# Substitutions in a minibinder against MutT

A tyrosine on one strand of the target offered a binder both an aromatic face to lie against and a hydroxyl for hydrogen bonding. The target was the DNA mismatch repair protein MutT from the Patescibacteria group, possibly a single domain of it, and the binder had 94 residues.

Target sequence: MTDQHIGVCVIVLDESKHKVLLGKRKNAYLAGAFGLPGGRVNLTEPLVECAVRELREETGLTAKLLRYVGVVRELQNCYNFIHFVYVCNKYSGTMETKEPEKCEGWEWYPLNSLPSDILPGHKSSLELLLNKDLLIQDLV

Starting binder: SLDDNTKTVTVQTIAGSRVLVSKIKVEIDEDKNVTLDKVTYSVDGGKEKTKEVKAKMPLAELQKLGNSDDNDVAMSILAFIVMQQVKDEILKNN

The two are predicted to dock like this:
Amino acid sequence: MTDQHIGVCVIVLDESKHKVLLGKRKNAYLAGAFGLPGGRVNLTEPLVECAVRELREETGLTAKLLRYVGVVRELQNCYNFIHFVYVCNKYSGTMETKEPEKCEGWEWYPLNSLPSDILPGHKSSLELLLNKDLLIQDLV
Amino acid sequence: SLDDNTKTVTVQTIAGSRVLVSKIKVEIDEDKNVTLDKVTYSVDGGKEKTKEVKAKMPLAELQKLGNSDDNDVAMSILAFIVMQQVKDEILKNN
């Protein structure tokens, strides 16, 4: 029942650093809620490379600068999920919804006016960015 | 990262958790070990207590586990492992 899953999520900031990239989930656990780009780490894959890969696979963006901000643990649909959280504020490419069966689209949301319906683990990930004294959030 | 050799970590757990860990201090010593001596916690909203843990793991081992050379990743992995063990131990005793 309590399978351990390891992944990354990426807080992509726009050039002003006042907005974050979120997408509305589709055909998945908590469909209709907003989430960050991210996914599971492959067996031998470094965390930073996973962050770059998942961002590109989901949005078409190539991360140019990633910074580690902390770790979040949550119980997600019967799974123990550990998210290593990165912030990206330098990237290239044109944003696309590359997995339209899983996401309704990526849009920029002001950090001071976030949608209320964000996946709990990703909401906690955003809190890591906003509170420099916070490195770990354990929601289990 | 701020201080490569020492980080005081504020930990936040969800409301309603029986065990709330509030502060952990993680250090990298001169021998390149990541260390954590004690955990501050409370149970069921009660008085804060301190548990001595004296955890120590080579930085290289934590780098392998996280597949990362970022010291903050290594520190967060040790802190997470210790926090889980402390929570389990406290819950068994209560």

All structures and binding effects described here came from computation, and none was measured.

In the starting model, the binder's second helix lay across that tyrosine, Y68, and the target's R73, I82 and F84. The binder's first strand ran alongside the target's tail, D133 to V140, and a binder loop reached the target's T44 to P46.

## Variant 1: Q12N and G66F

The binder's Q12, on the first strand, made a backbone hydrogen bond with target D138. G66, in the first helix, grazed target L47. With both substitutions, recognition of the target was predicted to continue essentially unaltered, and the starting design was kept.

N12 retained the backbone bond and hydrogen-bonded to target Q137, while F66 rested against target I6, L47 and F84. Binder T13 lost contact with target D138, so gains and losses may have cancelled.

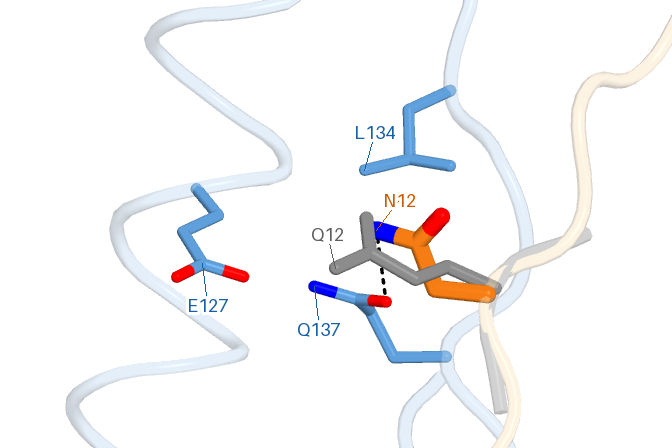
Q12N near target E127, L134 and Q137, with the old side chain gray, the new one orange and target residues blue. These views use one predicted model apiece and draw its polar contacts as dashes; the description keeps to bonds found in a majority of the models.

## Variant 2: Q12R

Binder Q12, which met target D138 through its backbone, was replaced alone. Against the starting design, the variant was predicted to bind tighter, and it became the best design so far.

R12 paired its backbone with target I136 as well as D138, and hydrogen-bonded to Q137. The long polar side chain probably helped seat the strand against the tail.

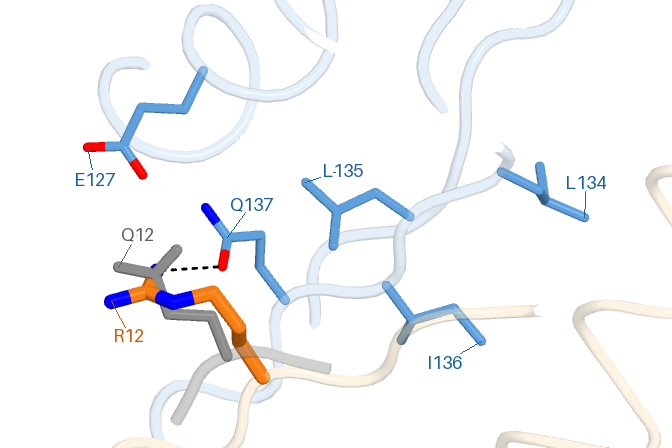
Q12R with target E127 and L134 to Q137.

## Variant 3: V11K

The binder's V11, on the same strand, sat against target I136. With V11K installed, the binder was predicted to be far inferior, and valine stayed.

No reliable bound arrangement emerged. Valine favors strands and suits a hydrophobic neighbor, whereas lysine would probably have brought an unpaired charge into that contact.

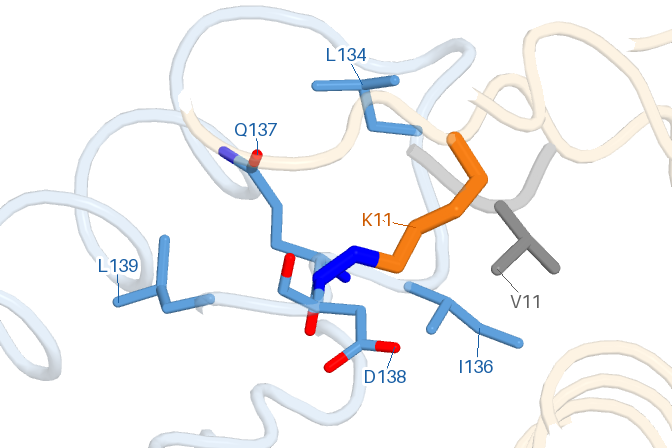
V11K with target L134 and I136 to L139.

## Variant 4: R12T and S68V

Binder R12 bonded with target I136, Q137 and D138, and the binder's loop residue S68 brushed target L47. What followed from the two substitutions was severe impairment of predicted binding, and neither was kept.

The complex could not be modelled with confidence. Threonine lacks arginine's reach, and valine's branching may have strained the loop, but their effects could not be separated.

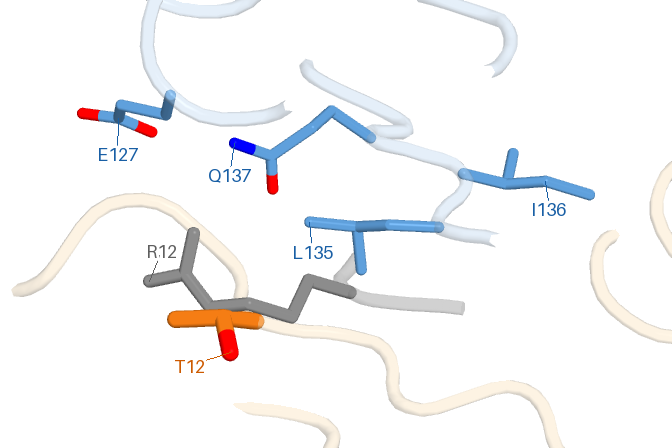
R12T, with the variant laid onto the earlier design's pose, near target E127 and L135 to Q137.

## Variant 5: R12L and A15V

Binder R12 hydrogen-bonded to target Q137 alongside its backbone pairing, while A15, further along the strand, had no lasting contact. After both substitutions, predicted recognition was about the same, and the best design so far stood.

L12 kept the backbone bonds to target I136 and D138 and leaned on Q137, and V15 reached target V140. Nonpolar contact may have made up for the lost hydrogen bond.

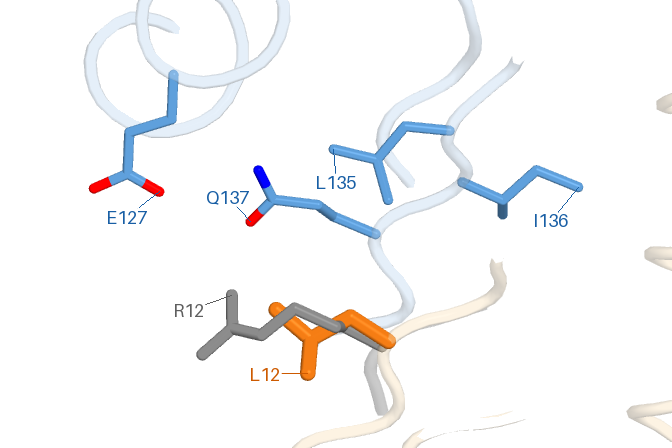
R12L with target E127 and L135 to Q137.

## Variant 6: R12A and D72E

Binder R12, the partner of target Q137, was shortened. D72, lying against target Y68 and L134 from the second helix, was lengthened. This variant was predicted to bind more weakly than the best design so far and was dropped.

A12 kept only its backbone bonds, and E72 touched only target Y68. Binder S76 gained target L135, but T10 lost its contacts with target L134 and L135, and V73 lost target F84. Either substitution could have loosened the fit.

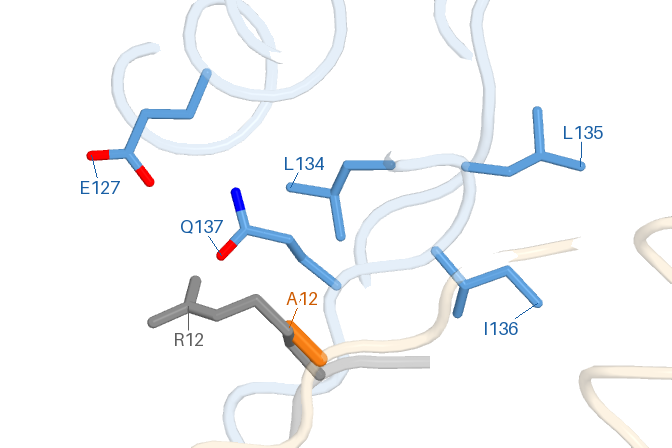
R12A with target E127 and L134 to Q137.

## Variant 7: S76L

The binder's S76, in the second helix, touched target Y68 and hydrogen-bonded to it. With leucine there, the binder was expected to be much poorer, so serine remained.

The models gave no dependable complex. Leucine cannot make that hydrogen bond and was probably too bulky for the space between the tyrosine and the target's tail.

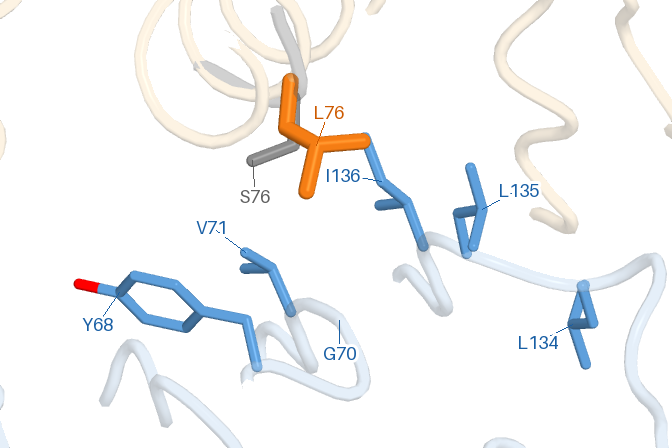
S76L with target Y68, G70, V71 and L134 to I136.

## Variant 8: V11L and V73P

Binder V11 contacted target I136, and binder V73, in the second helix, contacted target Y68 and F84. The computed consequence of replacing both was a large loss of binding, and the pair was discarded.

No trustworthy placement was found. Proline lacks the backbone NH that a helix uses and may have distorted it, so this variant could not show whether leucine alone was tolerated at position 11.

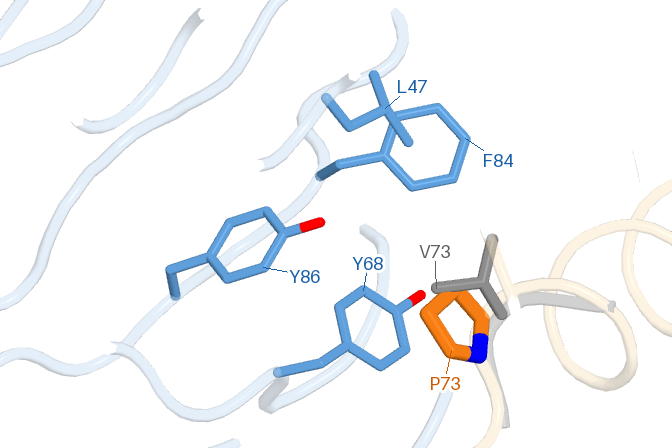
V73P with target L47, Y68, F84 and Y86.

## Variant 9: Q63R and D69L

Neither the binder's Q63, in the first helix, nor D69, in the following loop, touched the target consistently. With both replaced, recognition was predicted to improve greatly, and this became the best design so far.

R63 and L69 made no steady contacts either, so the interface did not explain the gain. Effects on the binder's own fold or charge were possible, and neither substitution could be credited alone.

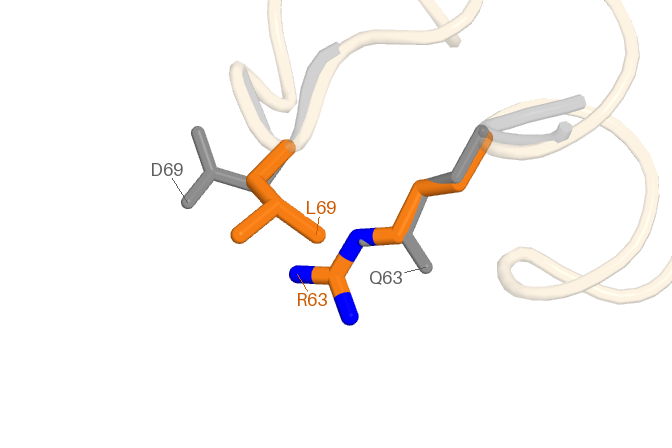
Q63R and D69L, with no target residue close enough to be drawn.

## Variant 10: G66Y and D72L

Binder G66 only skimmed target L47, and D72 lay against target Y68 and L134. Compared with the best design so far, the variant was predicted to bind tighter, and both substitutions were carried forward.

Y66 covered target I6, I82 and F84, and L72 settled against target Y68 and L135. The binder's strand also rearranged its contacts, V9 moving from target L134 to L135 and T10 toward D133 and L134. Covering hydrophobic surface and removing a carboxylate from beside it plausibly helped, though the shares were unknown.

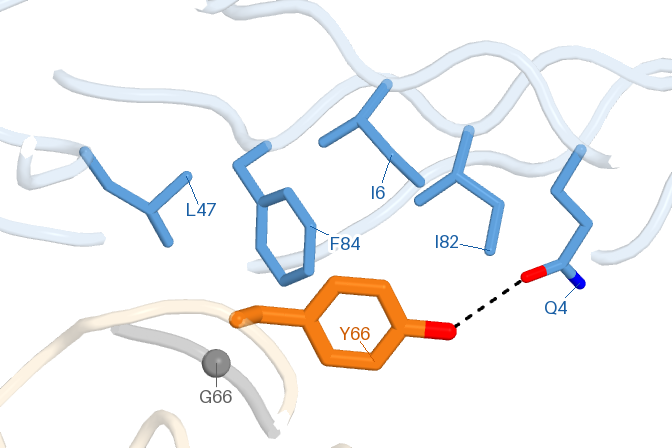
G66Y with target Q4, I6, L47, I82 and F84.

## Variant 11: A15K and Y66V

Binder A15 was in faint contact with target V140, and Y66 covered target I6, I82 and F84. With these substitutions installed, the binder was predicted to be roughly equivalent, and they were not adopted.

K15 lay along target V140, V66 met target L47 and F84, and binder I77 gained target F84. An aromatic ring at position 66 seemed dispensable, at least in this combination.

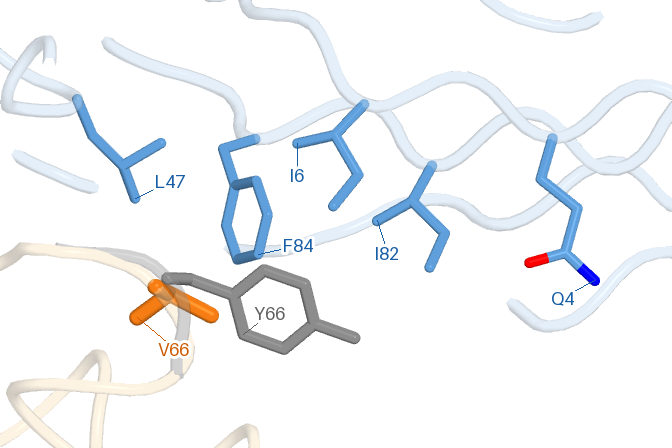
Y66V with target Q4, I6, L47, I82 and F84.

## Variant 12: N67I and F80W

The binder's loop residue N67 hydrogen-bonded to the backbone of target T44, E45 and L47 and touched P46. F80, in the second helix, rested on target R73 and I136. Changing both sharply impaired predicted binding, and the variant was set aside.

I67 touched target T44 and P46 without any hydrogen bonds. W80 added target D138, but binder Q84 lost its bond to target R73, and binder S68 left target L47. Lost polar anchoring, crowding by the larger ring, or both could have been responsible.

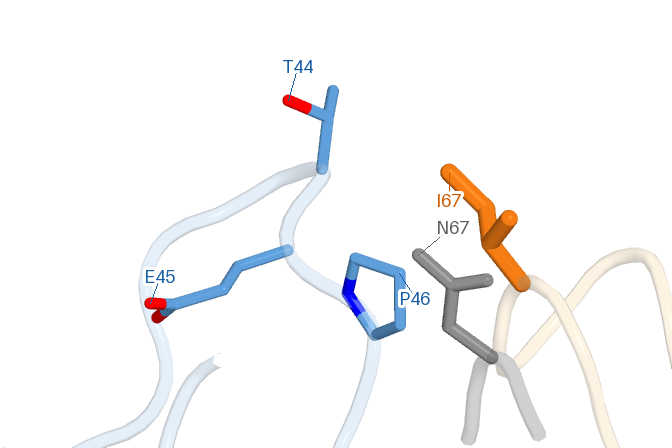
N67I with target T44, E45 and P46.

## Variant 13: R12P

By now, binder R12 also formed a salt bridge with target E127 and touched L134, besides bonding with I136, Q137 and D138. With proline in its place, recognition was predicted to deteriorate drastically, and arginine was retained.

No convincing complex formed in the models. Proline removed both the charged side chain and the backbone NH, probably breaking the strand pairing that even alanine had preserved.

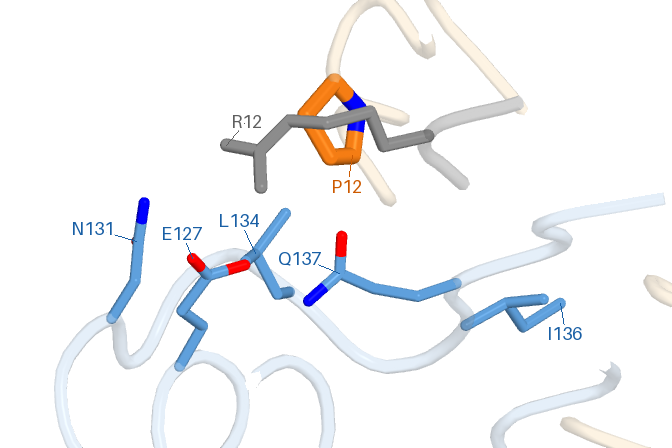
R12P with target E127, N131, L134, I136 and Q137.

## Variant 14: I14L and N67Q

Binder I14 touched target L139 and paired its backbone with D138 and V140, while N67 hydrogen-bonded to the backbone of target T44, E45 and L47. The variant and the best design so far were predicted to bind about equally, so nothing was carried forward.

L14 reproduced the isoleucine's contacts. Q67 lost the bonds to target T44 and E45 but still touched both and kept the backbone bond with L47. Those side-chain hydrogen bonds therefore appeared not to be essential.

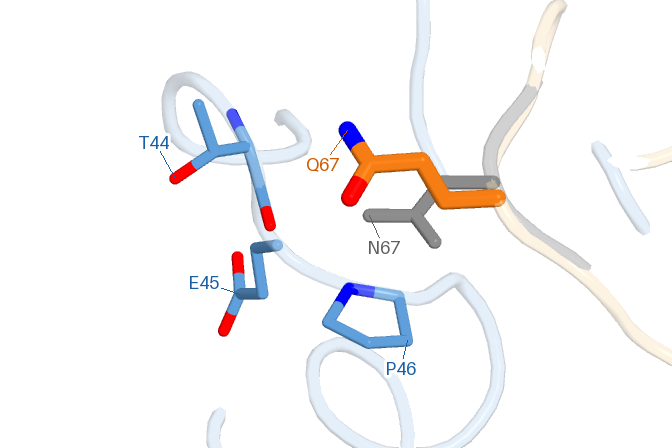
N67Q with target T44, E45 and P46.

## Variant 15: V9N

The binder's V9, on the first strand, nestled against target L135 and I136. With V9N installed, the binder was predicted to be much worse, and valine was kept.

Its position on the target became uncertain. Asparagine is polar and a poor strand former, so it probably suited neither these hydrophobic neighbors nor the backbone pairing.

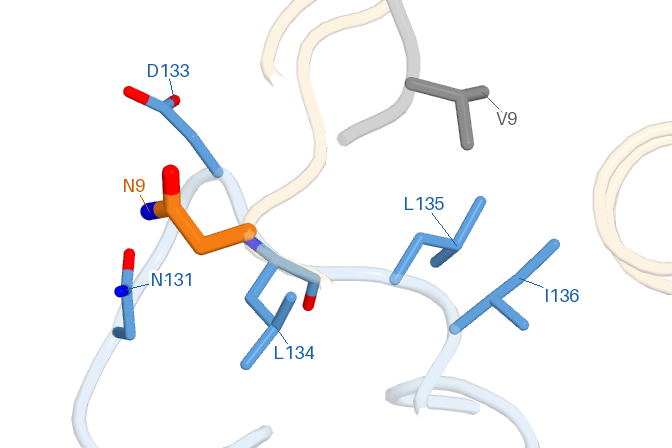
V9N, with the variant laid onto the earlier design's pose, near target N131 and D133 to I136.

## Variant 16: L72A and F80M

Binder L72 contacted target Y68 and L135, and F80 contacted target R73 and I136. The two substitutions together impaired predicted binding and were not kept.

A72 reached only target Y68, and M80 touched target R73 and I82. Binder R12 lost its hydrogen bond to target Q137, and binder Q84 and K87 lost their hydrogen bond and salt bridge to target D138. Thinner packing may have let the target's tail shift.

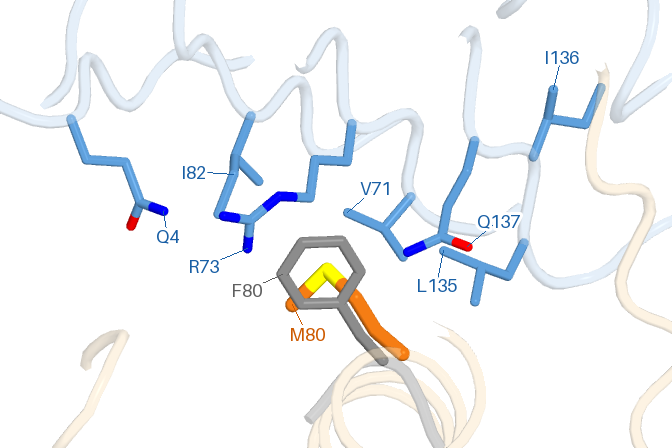
F80M with target Q4, V71, R73, I82 and L135 to Q137.

## The final design

The best design overall was variant 10, carrying Q12R, Q63R, G66Y, D69L and D72L. It was predicted to bind far better than the start, with a confidently modelled interface.

Final binder: SLDDNTKTVTVRTIAGSRVLVSKIKVEIDEDKNVTLDKVTYSVDGGKEKTKEVKAKMPLAELRKLYNSLDNLVAMSILAFIVMQQVKDEILKNN

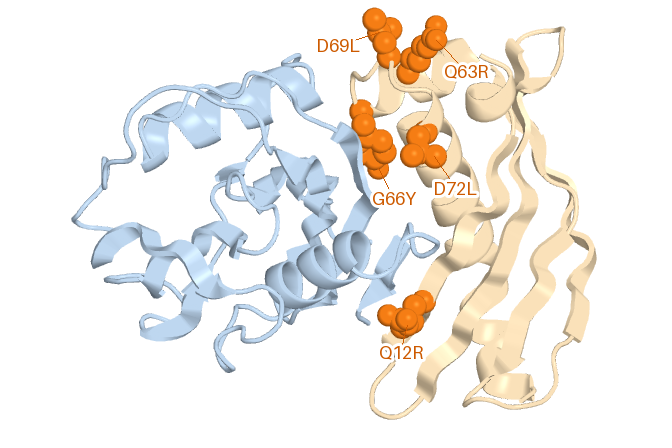
The whole final complex, with the target pale blue, the binder pale orange and side chains that differ from the start as orange spheres.

## What the predictions favor

The predictions favored a binder strand paired with the target's tail, with valines at positions 9 and 11 against target L135 and I136, and isoleucine or leucine at 14 against L139. Arginine suited position 12, near target Q137 and E127, although leucine alongside A15V did about as well.

On the second helix, they favored a small hydrogen-bonding residue at binder position 76 facing target Y68, surrounded by hydrophobic L72, V73 and F80. Binder Q84 and K87 supplied polar partners for target D138 but were never varied. Binder position 66 accepted aromatic or smaller hydrophobic side chains near target F84, and 67 accepted either amide. The R63 and L69 pair was favored despite making no steady contact.

The substitutions to avoid were polar or charged residues at binder positions 9 and 11, leucine at 76 and proline in the paired strand. Proline in the second helix, very short side chains at 12, and replacements for F80 were also suspect, though each was tested only alongside another substitution.